A patch of exposed leucine, methionine, valine and alanine, interrupted by an arginine and a histidine, sets a binder two chemical tasks. It must cover nonpolar surface with side chains of matching shape, and it must leave the polar groups with water or suitable partners. The target here, a glutaredoxin from Striga, presents such a patch on its helices. All structures and outcomes below come from computational prediction, and real molecules may behave differently.

Target sequence: MQMGRSSNDPFESIERMASSGAVVILSSSTCCMCLAVERLLRGLGVGPTVYEIESDSLAAALRGLVGGPAAVPAVFVGGRLVGAMEQVVAAHVAGALVPLLKEAGALWL

Starting binder sequence: MLEELARKYKDGIPALERQIRKLERMLRRLYRMERAAEAEGVMSREIQRRIAAVRQLIRIHEDLYREFKRAHRILTQ

Backbone model:
Amino acid sequence: MQMGRSSNDPFESIERMASSGAVVILSSSTCCMCLAVERLLRGLGVGPTVYEIESDSLAAALRGLVGGPAAVPAVFVGGRLVGAMEQVVAAHVAGALVPLLKEAGALWL
Amino acid sequence: MLEELARKYKDGIPALERQIRKLERMLRRLYRMERAAEAEGVMSREIQRRIAAVRQLIRIHEDLYREFKRAHRILTQ
Repeated sequence: MQMGRSSNDPFESIERMASSGAVVILSSSTCCMCLAVERLLRGLGVGPTVYEIESDSLAAALRGLVGGPAAVPAVFVGGRLVGAMEQVVAAHVAGALVPLLKEAGALWL
Repeated sequence: MLEELARKYKDGIPALERQIRKLERMLRRLYRMERAAEAEGVMSREIQRRIAAVRQLIRIHEDLYREFKRAHRILTQ
């Protein structure tokens, strides 16, 4: 029965969302810093695709990937996890963020 | 519903203030490093790039801080 695949796998769902655009934010309606990180990225010249996470299983999977107590915000660039606000800021100061954005096609022009 | 949204913006304001203060401290350190390098006759492109990046981040955070304060005010009047 190869056609009975469940679409409830949280890691598959995260991968699908993360790959849906050059810059993706997994967010929550109750998260103050999720709005902040979206505006940070827009201020840097990119337009992120934003998904709101409503599932406990997705949140738990995200916490595992992020390695911290909070699941959101989770920023992906080119399908790769960068992290939350602090990791995006650190990457930009280090000079790593802009090349990553260009490789993903977010800053071509 | 409006109270929950207003609370979200209210909770974000001190977080943004902390981030701005952190970035301002970093910027002051970078300016000190720049002056020290200039005194030794050295111009560092990496220090200058970091200064530009931190200044950009401060501007973005300040705009966001003002937006959060405005949103909270509107939602609580």

The binder is a 77-residue miniprotein that meets the target mainly through its second helix. Along that helix, V54, L57, I60, L64 and F68 form a nonpolar stripe running from the target's V93 to its L35. Binder Q56 hydrogen-bonds to target H92, and binder E67 forms a salt bridge with target R39. Each mutant is made from the best design so far and compared with it.

## Mutant 1: L64D/E67W

L64D/E67W is predicted to impair binding severely. In the starting design, binder L64 rests against target A36 and R39, while E67 pairs with the charge of R39. The mutant has no reliably modelled binding position. Aspartate probably pays a high price for shedding water beside A36, and tryptophan cannot form the salt bridge, but the two effects cannot be separated here.

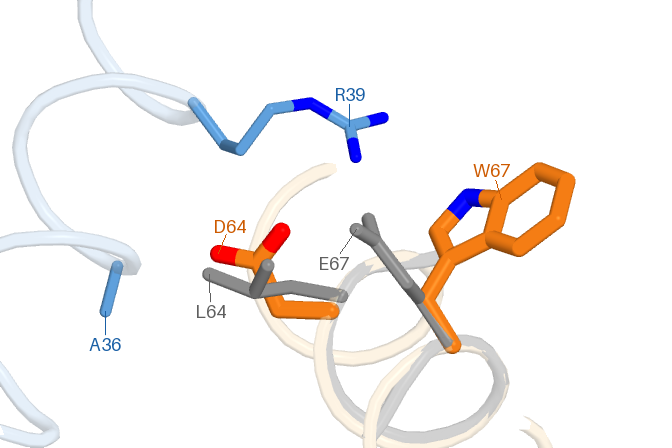
L64D/E67W is overlaid on the earlier pose near target A36 and R39, with old side chains in gray, new ones in orange and target residues in blue. In every panel, a dashed line is a polar contact in that particular model; some don't hold up in repeat predictions, and the text doesn't count them.

## Mutant 2: M26H/R50K

With M26H/R50K, predicted binding is essentially unchanged. Histidine keeps the contact that methionine makes with target V93, and lysine at position 50 settles against the same valine, which arginine only grazes. Along the binder's first helix, L16 and Q19 gain contact with target M33 while K8 and Y9 lose contacts. These exchanges bring no net benefit, and the starting design stays.

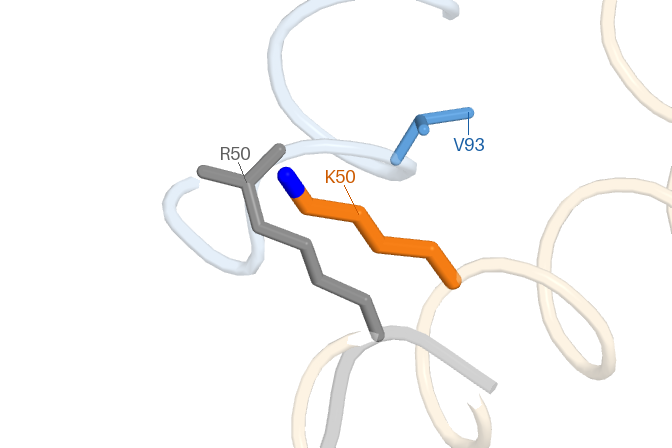
R50K is shown beside target V93.

## Mutant 3: E67Y

E67Y is expected to leave affinity about where it was. The salt bridge to target R39 gives way to a tyrosine lying against the arginine, and binder K8 loses its hydrogen bond to the backbone of target S29. Aromatic rings can interact favorably with arginine, which may offset the lost ion pair. The mutation is not kept, but it hints that the aspartate, rather than the missing salt bridge, is the main problem in mutant 1.

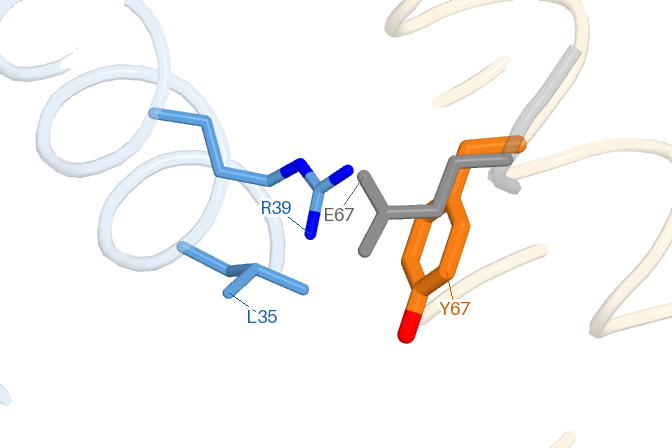
E67Y is shown with target L35 and R39.

## Mutant 4: I60Y

I60Y is expected to reduce affinity sharply. Binder I60 sits in the middle of the stripe, against target L40, G43 and L44. Tyrosine retains these contacts and adds a hydrogen bond to the G43 backbone, although binder Q56 loses touch with target L44. The contacts alone do not explain so large a penalty. The long, rigid ring may fit poorly between the helices, and a new hydrogen bond does not guarantee a better design.

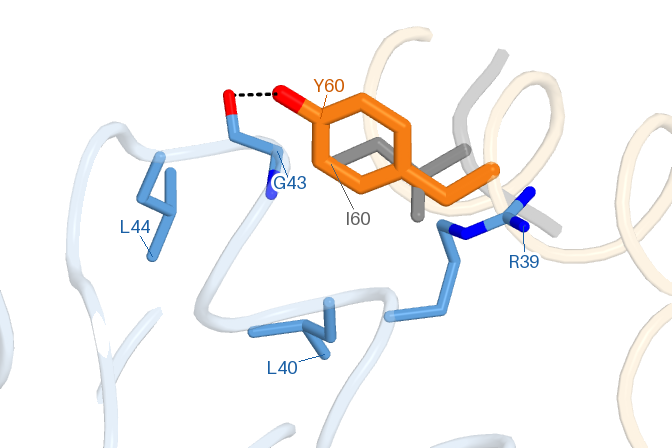
I60Y is shown among target R39, L40, G43 and L44.

## Mutant 5: L16R

A large loss of binding is predicted for L16R. The leucine, on the binder's first helix, only brushes target A36, whereas arginine reaches target C32. Binder Q19 and I60 gain contacts, and K8 and Y9 lose some. Much of this rearrangement also occurs harmlessly in mutant 2, so the likelier cause is the charge brought into nonpolar surroundings.

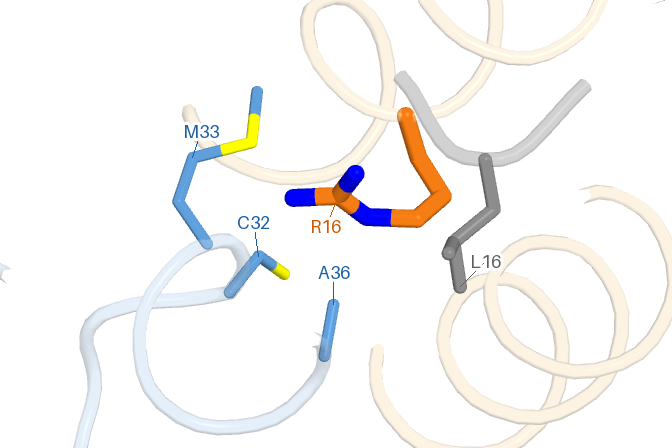
L16R is shown near target C32, M33 and A36.

## Mutant 6: K8E/L57K

K8E/L57K is expected to hurt binding badly. Binder K8 ordinarily lies along target T30, C31 and C32 and hydrogen-bonds to the S29 backbone, while L57 nestles against target V89 and H92. The mutant cannot be placed on the target with confidence. Burying a lysine at position 57 is a plausible cause, though the charge reversal at position 8 may contribute.

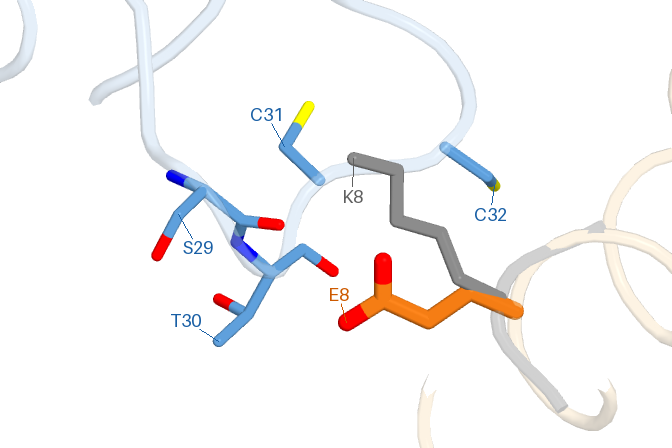
K8E is overlaid on the earlier pose beside target S29, T30, C31 and C32.

## Mutant 7: L57F/L64R

L57F/L64R is predicted to diminish binding greatly. Both leucines belong to the stripe, one facing target V89 and H92 and the other A36 and R39, and without them the prediction finds no dependable arrangement. Phenylalanine may crowd the first site, while arginine brings a positive charge next to target R39. Either could be responsible.

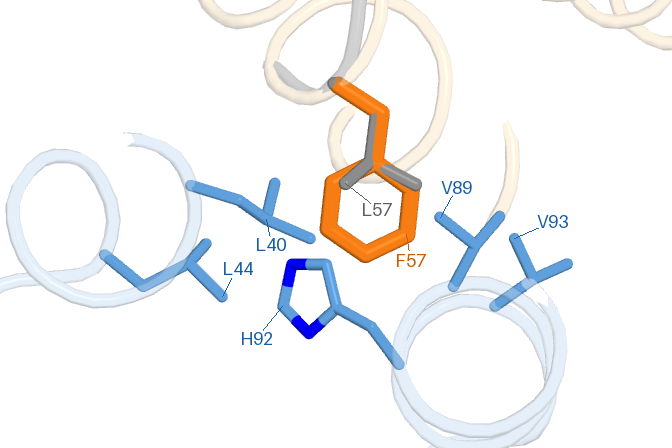
L57F is overlaid on the earlier pose among target L40, L44, V89, H92 and V93.

## Mutant 8: A53E/L57F

For A53E/L57F, the expectation is a steep reduction in affinity. Binder A53 lies at the fringe of target H92 and V93, and glutamate makes only glancing contact with H92. Phenylalanine at position 57 keeps H92 but trades target V89 for L40 and L44. The whole binder shifts, and its K8 loses several interactions. This suggests that the ring does not fit the leucine's place, although L57F is never tested alone.

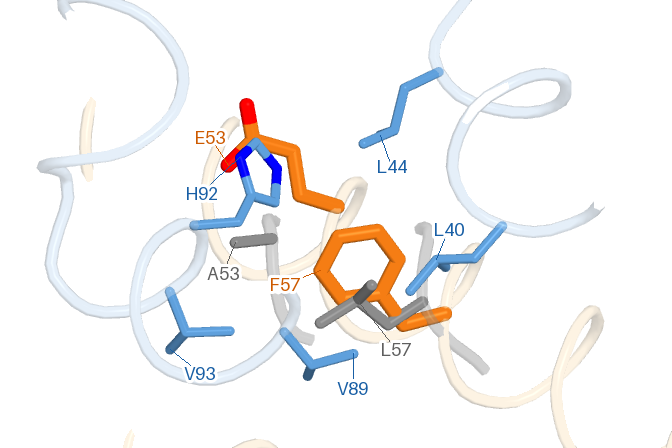
A53E/L57F is shown with target L40, L44, V89, H92 and V93.

## Mutant 9: A53M

A53M alone is predicted to impair binding strongly. Methionine makes fuller contact with target H92 than alanine does, but binder Q56 loses both its hydrogen bond to that histidine and its contact with target L44. A new hydrogen bond from binder R50 to the target's V93 backbone does not compensate. Position 53 seems to have little spare room, so the glutamate in mutant 8 may also have done harm.

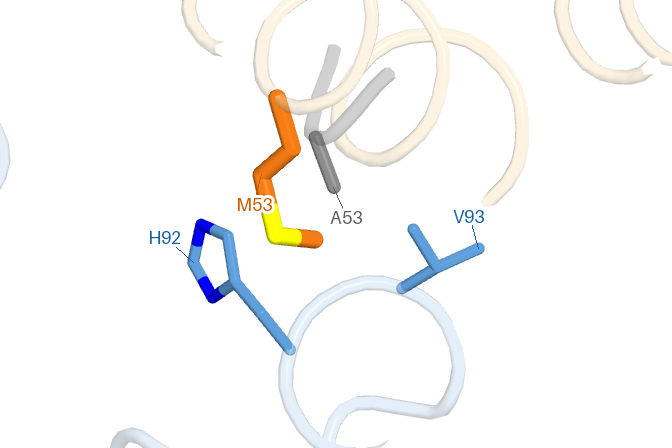
A53M is shown next to target H92 and V93.

## Mutant 10: L64F/F68W

L64F/F68W is predicted to improve binding. Phenylalanine at position 64 keeps the contacts with target A36 and R39 and adds L35. Tryptophan at position 68 spans target C32 and L35, where the original phenylalanine reaches only L35. Binder L16 now lies against target C32 and M33, and Q19 against M33, while K8 and Y9 give up contacts. Broader coverage around C32 and L35 may explain the gain, though this pair cannot show which mutation supplies it. Both are carried forward in the new best design so far.

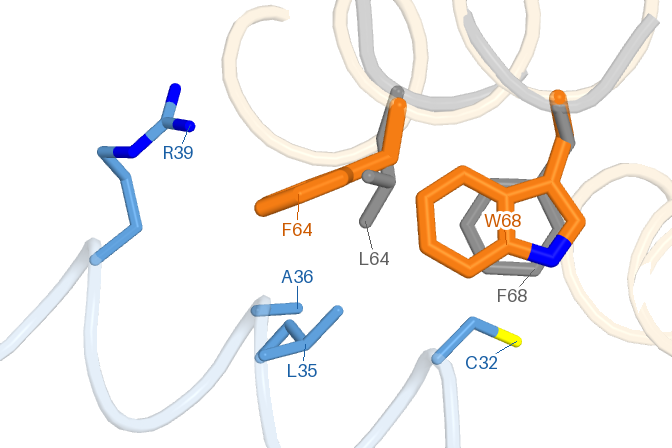
L64F/F68W is shown with target C32, L35, A36 and R39, the old binder overlaid on the new pose.

## Mutant 11: I60T

I60T is expected to hurt binding considerably. In the best design so far, binder I60 contacts target A36, R39 and L40, and with threonine there the binding position becomes uncertain. Threonine is branched like isoleucine, but it is smaller and carries a hydroxyl group. Taken with I60Y, this suggests that the site needs both nonpolar character and a closely matched size.

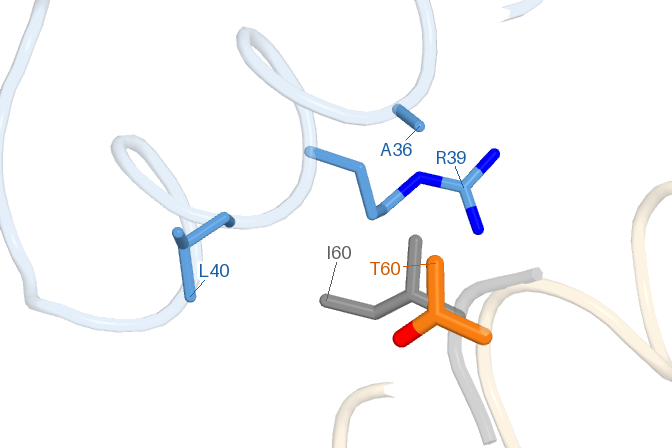
I60T is overlaid on the earlier pose beside target A36, R39 and L40.

## Mutant 12: V54R

Predicted binding is greatly diminished by V54R. Binder V54 makes a compact hydrophobic contact with target V93, and the arginine mutant yields no trustworthy model of the complex. A long, charged side chain probably cannot fit or stay hydrated here, even though the target's V93 tolerates polar neighbors at binder positions 26 and 50.

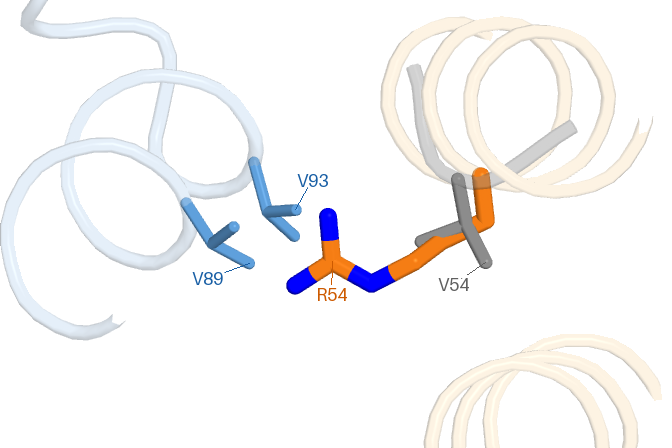
V54R is overlaid on the earlier pose near target V89 and V93.

## Mutant 13: F64L

F64L, which restores the original leucine, is expected to enhance affinity. Leucine touches the same target residues as phenylalanine, L35, A36 and R39, and the salt bridge from binder E67 to R39 returns. The smaller side chain may leave the arginine room to reach its partner. This mutant becomes the best design so far. It differs from the start only by F68W, so the tryptophan can now be credited with the gain in mutant 10.

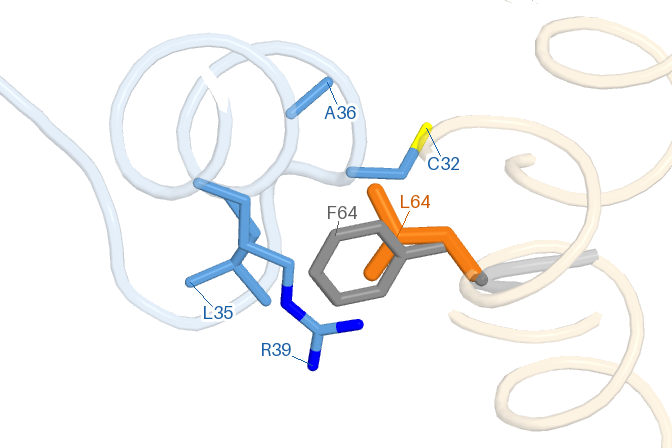
F64L is shown with target C32, L35, A36 and R39.

## Mutant 14: L16Q

L16Q is expected to reduce affinity. Leucine covers target C32 and M33, but glutamine retains only C32. Binder H61 also loses contact with target A36, and binder R49 loses its hydrogen bond to the target's A94 backbone. As with L16R, a polar group appears to be a poor match for these sulfur-containing side chains, and the leucine stays.

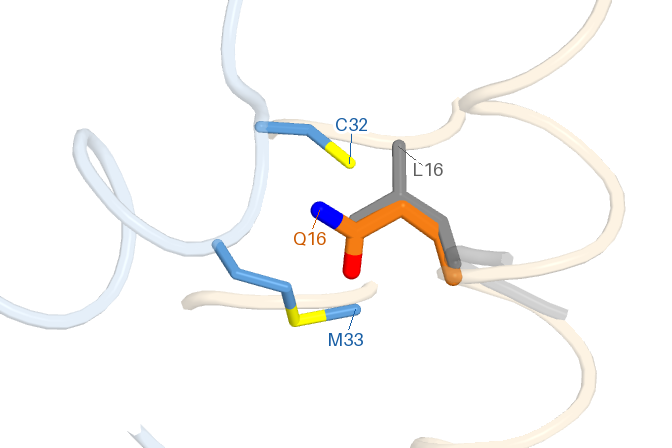
L16Q is shown beside target C32 and M33.

## Mutant 15: Y9F

Y9F is predicted to make no appreciable difference to binding. Although binder Y9 touches target L35 in the starting design, it has no persistent target contact in the best design so far, and neither does phenylalanine. Its hydroxyl group seems to matter little, and the mutation is not adopted.

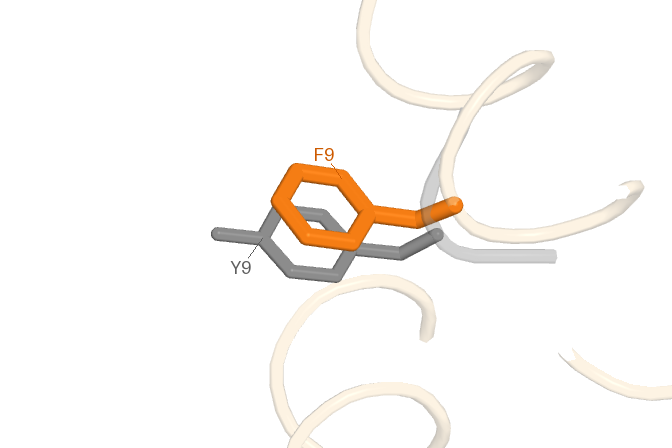
Y9F is shown with no target residue close enough to be drawn.

## Mutant 16: G41P/W68F

G41P/W68F is predicted to impair binding substantially. Binder position 41 lies in a loop and makes no lasting target contact as either glycine or proline. Phenylalanine at position 68 still touches target C32 and L35, but with a smaller ring. Reversing F68W probably surrenders its benefit, and proline may also strain the loop. Their shares cannot be separated, and neither mutation is kept.

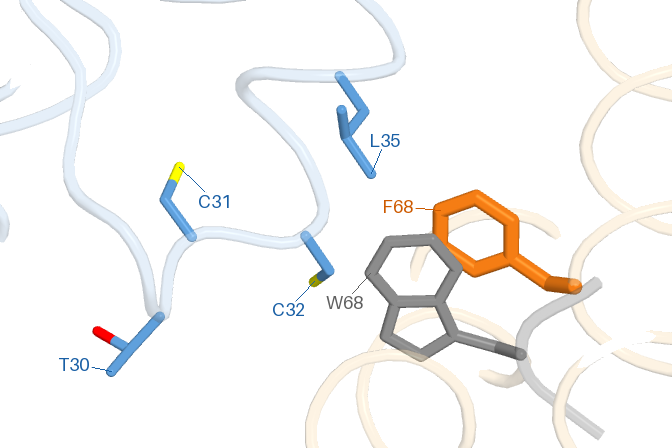
W68F is shown with target T30, C31, C32 and L35.

## The final design

The best design overall is mutant 13, the starting binder with the single mutation F68W. It is predicted to bind far better than the start, and its interface is modelled with confidence.

Final binder sequence: MLEELARKYKDGIPALERQIRKLERMLRRLYRMERAAEAEGVMSREIQRRIAAVRQLIRIHEDLYREWKRAHRILTQ

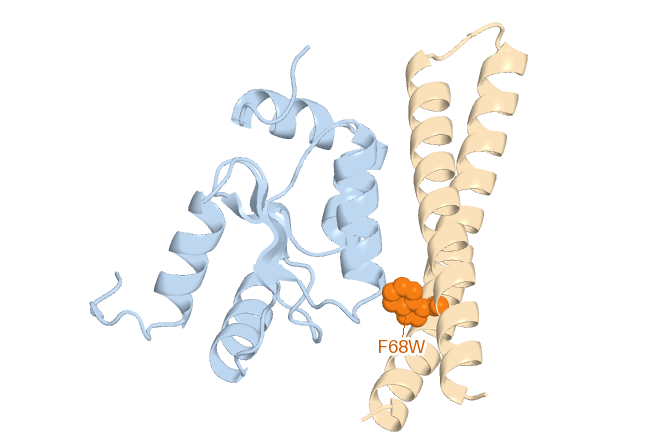
The final complex is shown with the target in pale blue, the binder in pale orange and the changed side chain, W68, as orange spheres.

## What this target wants from a binder

The predictions favor a stripe of closely fitting aliphatic side chains on the binder's second helix: V54 against target V93, L57 against L40, V89 and H92, I60 against A36, R39 and L40, and L64 against L35, A36 and R39. At the end of the stripe they favor a large aromatic ring, with W68 covering target C32 and L35. The first helix supports this with a nonpolar L16 against target C32 and M33.

Beside the stripe, the models favor a small residue at binder position 53, which appears to let Q56 hydrogen-bond to target H92. Binder E67 pairs with target R39, though tyrosine serves about as well in the starting design. Binder positions 9, 26 and 50 tolerate the changes tested.

The predictions argue against charged or polar groups at binder positions 16, 54 and 60, and probably at 57 and 64, where such changes were tested only in pairs. They also argue against extra bulk at 53, 60 and 64, and probably at 57, even when the larger side chain makes a new contact.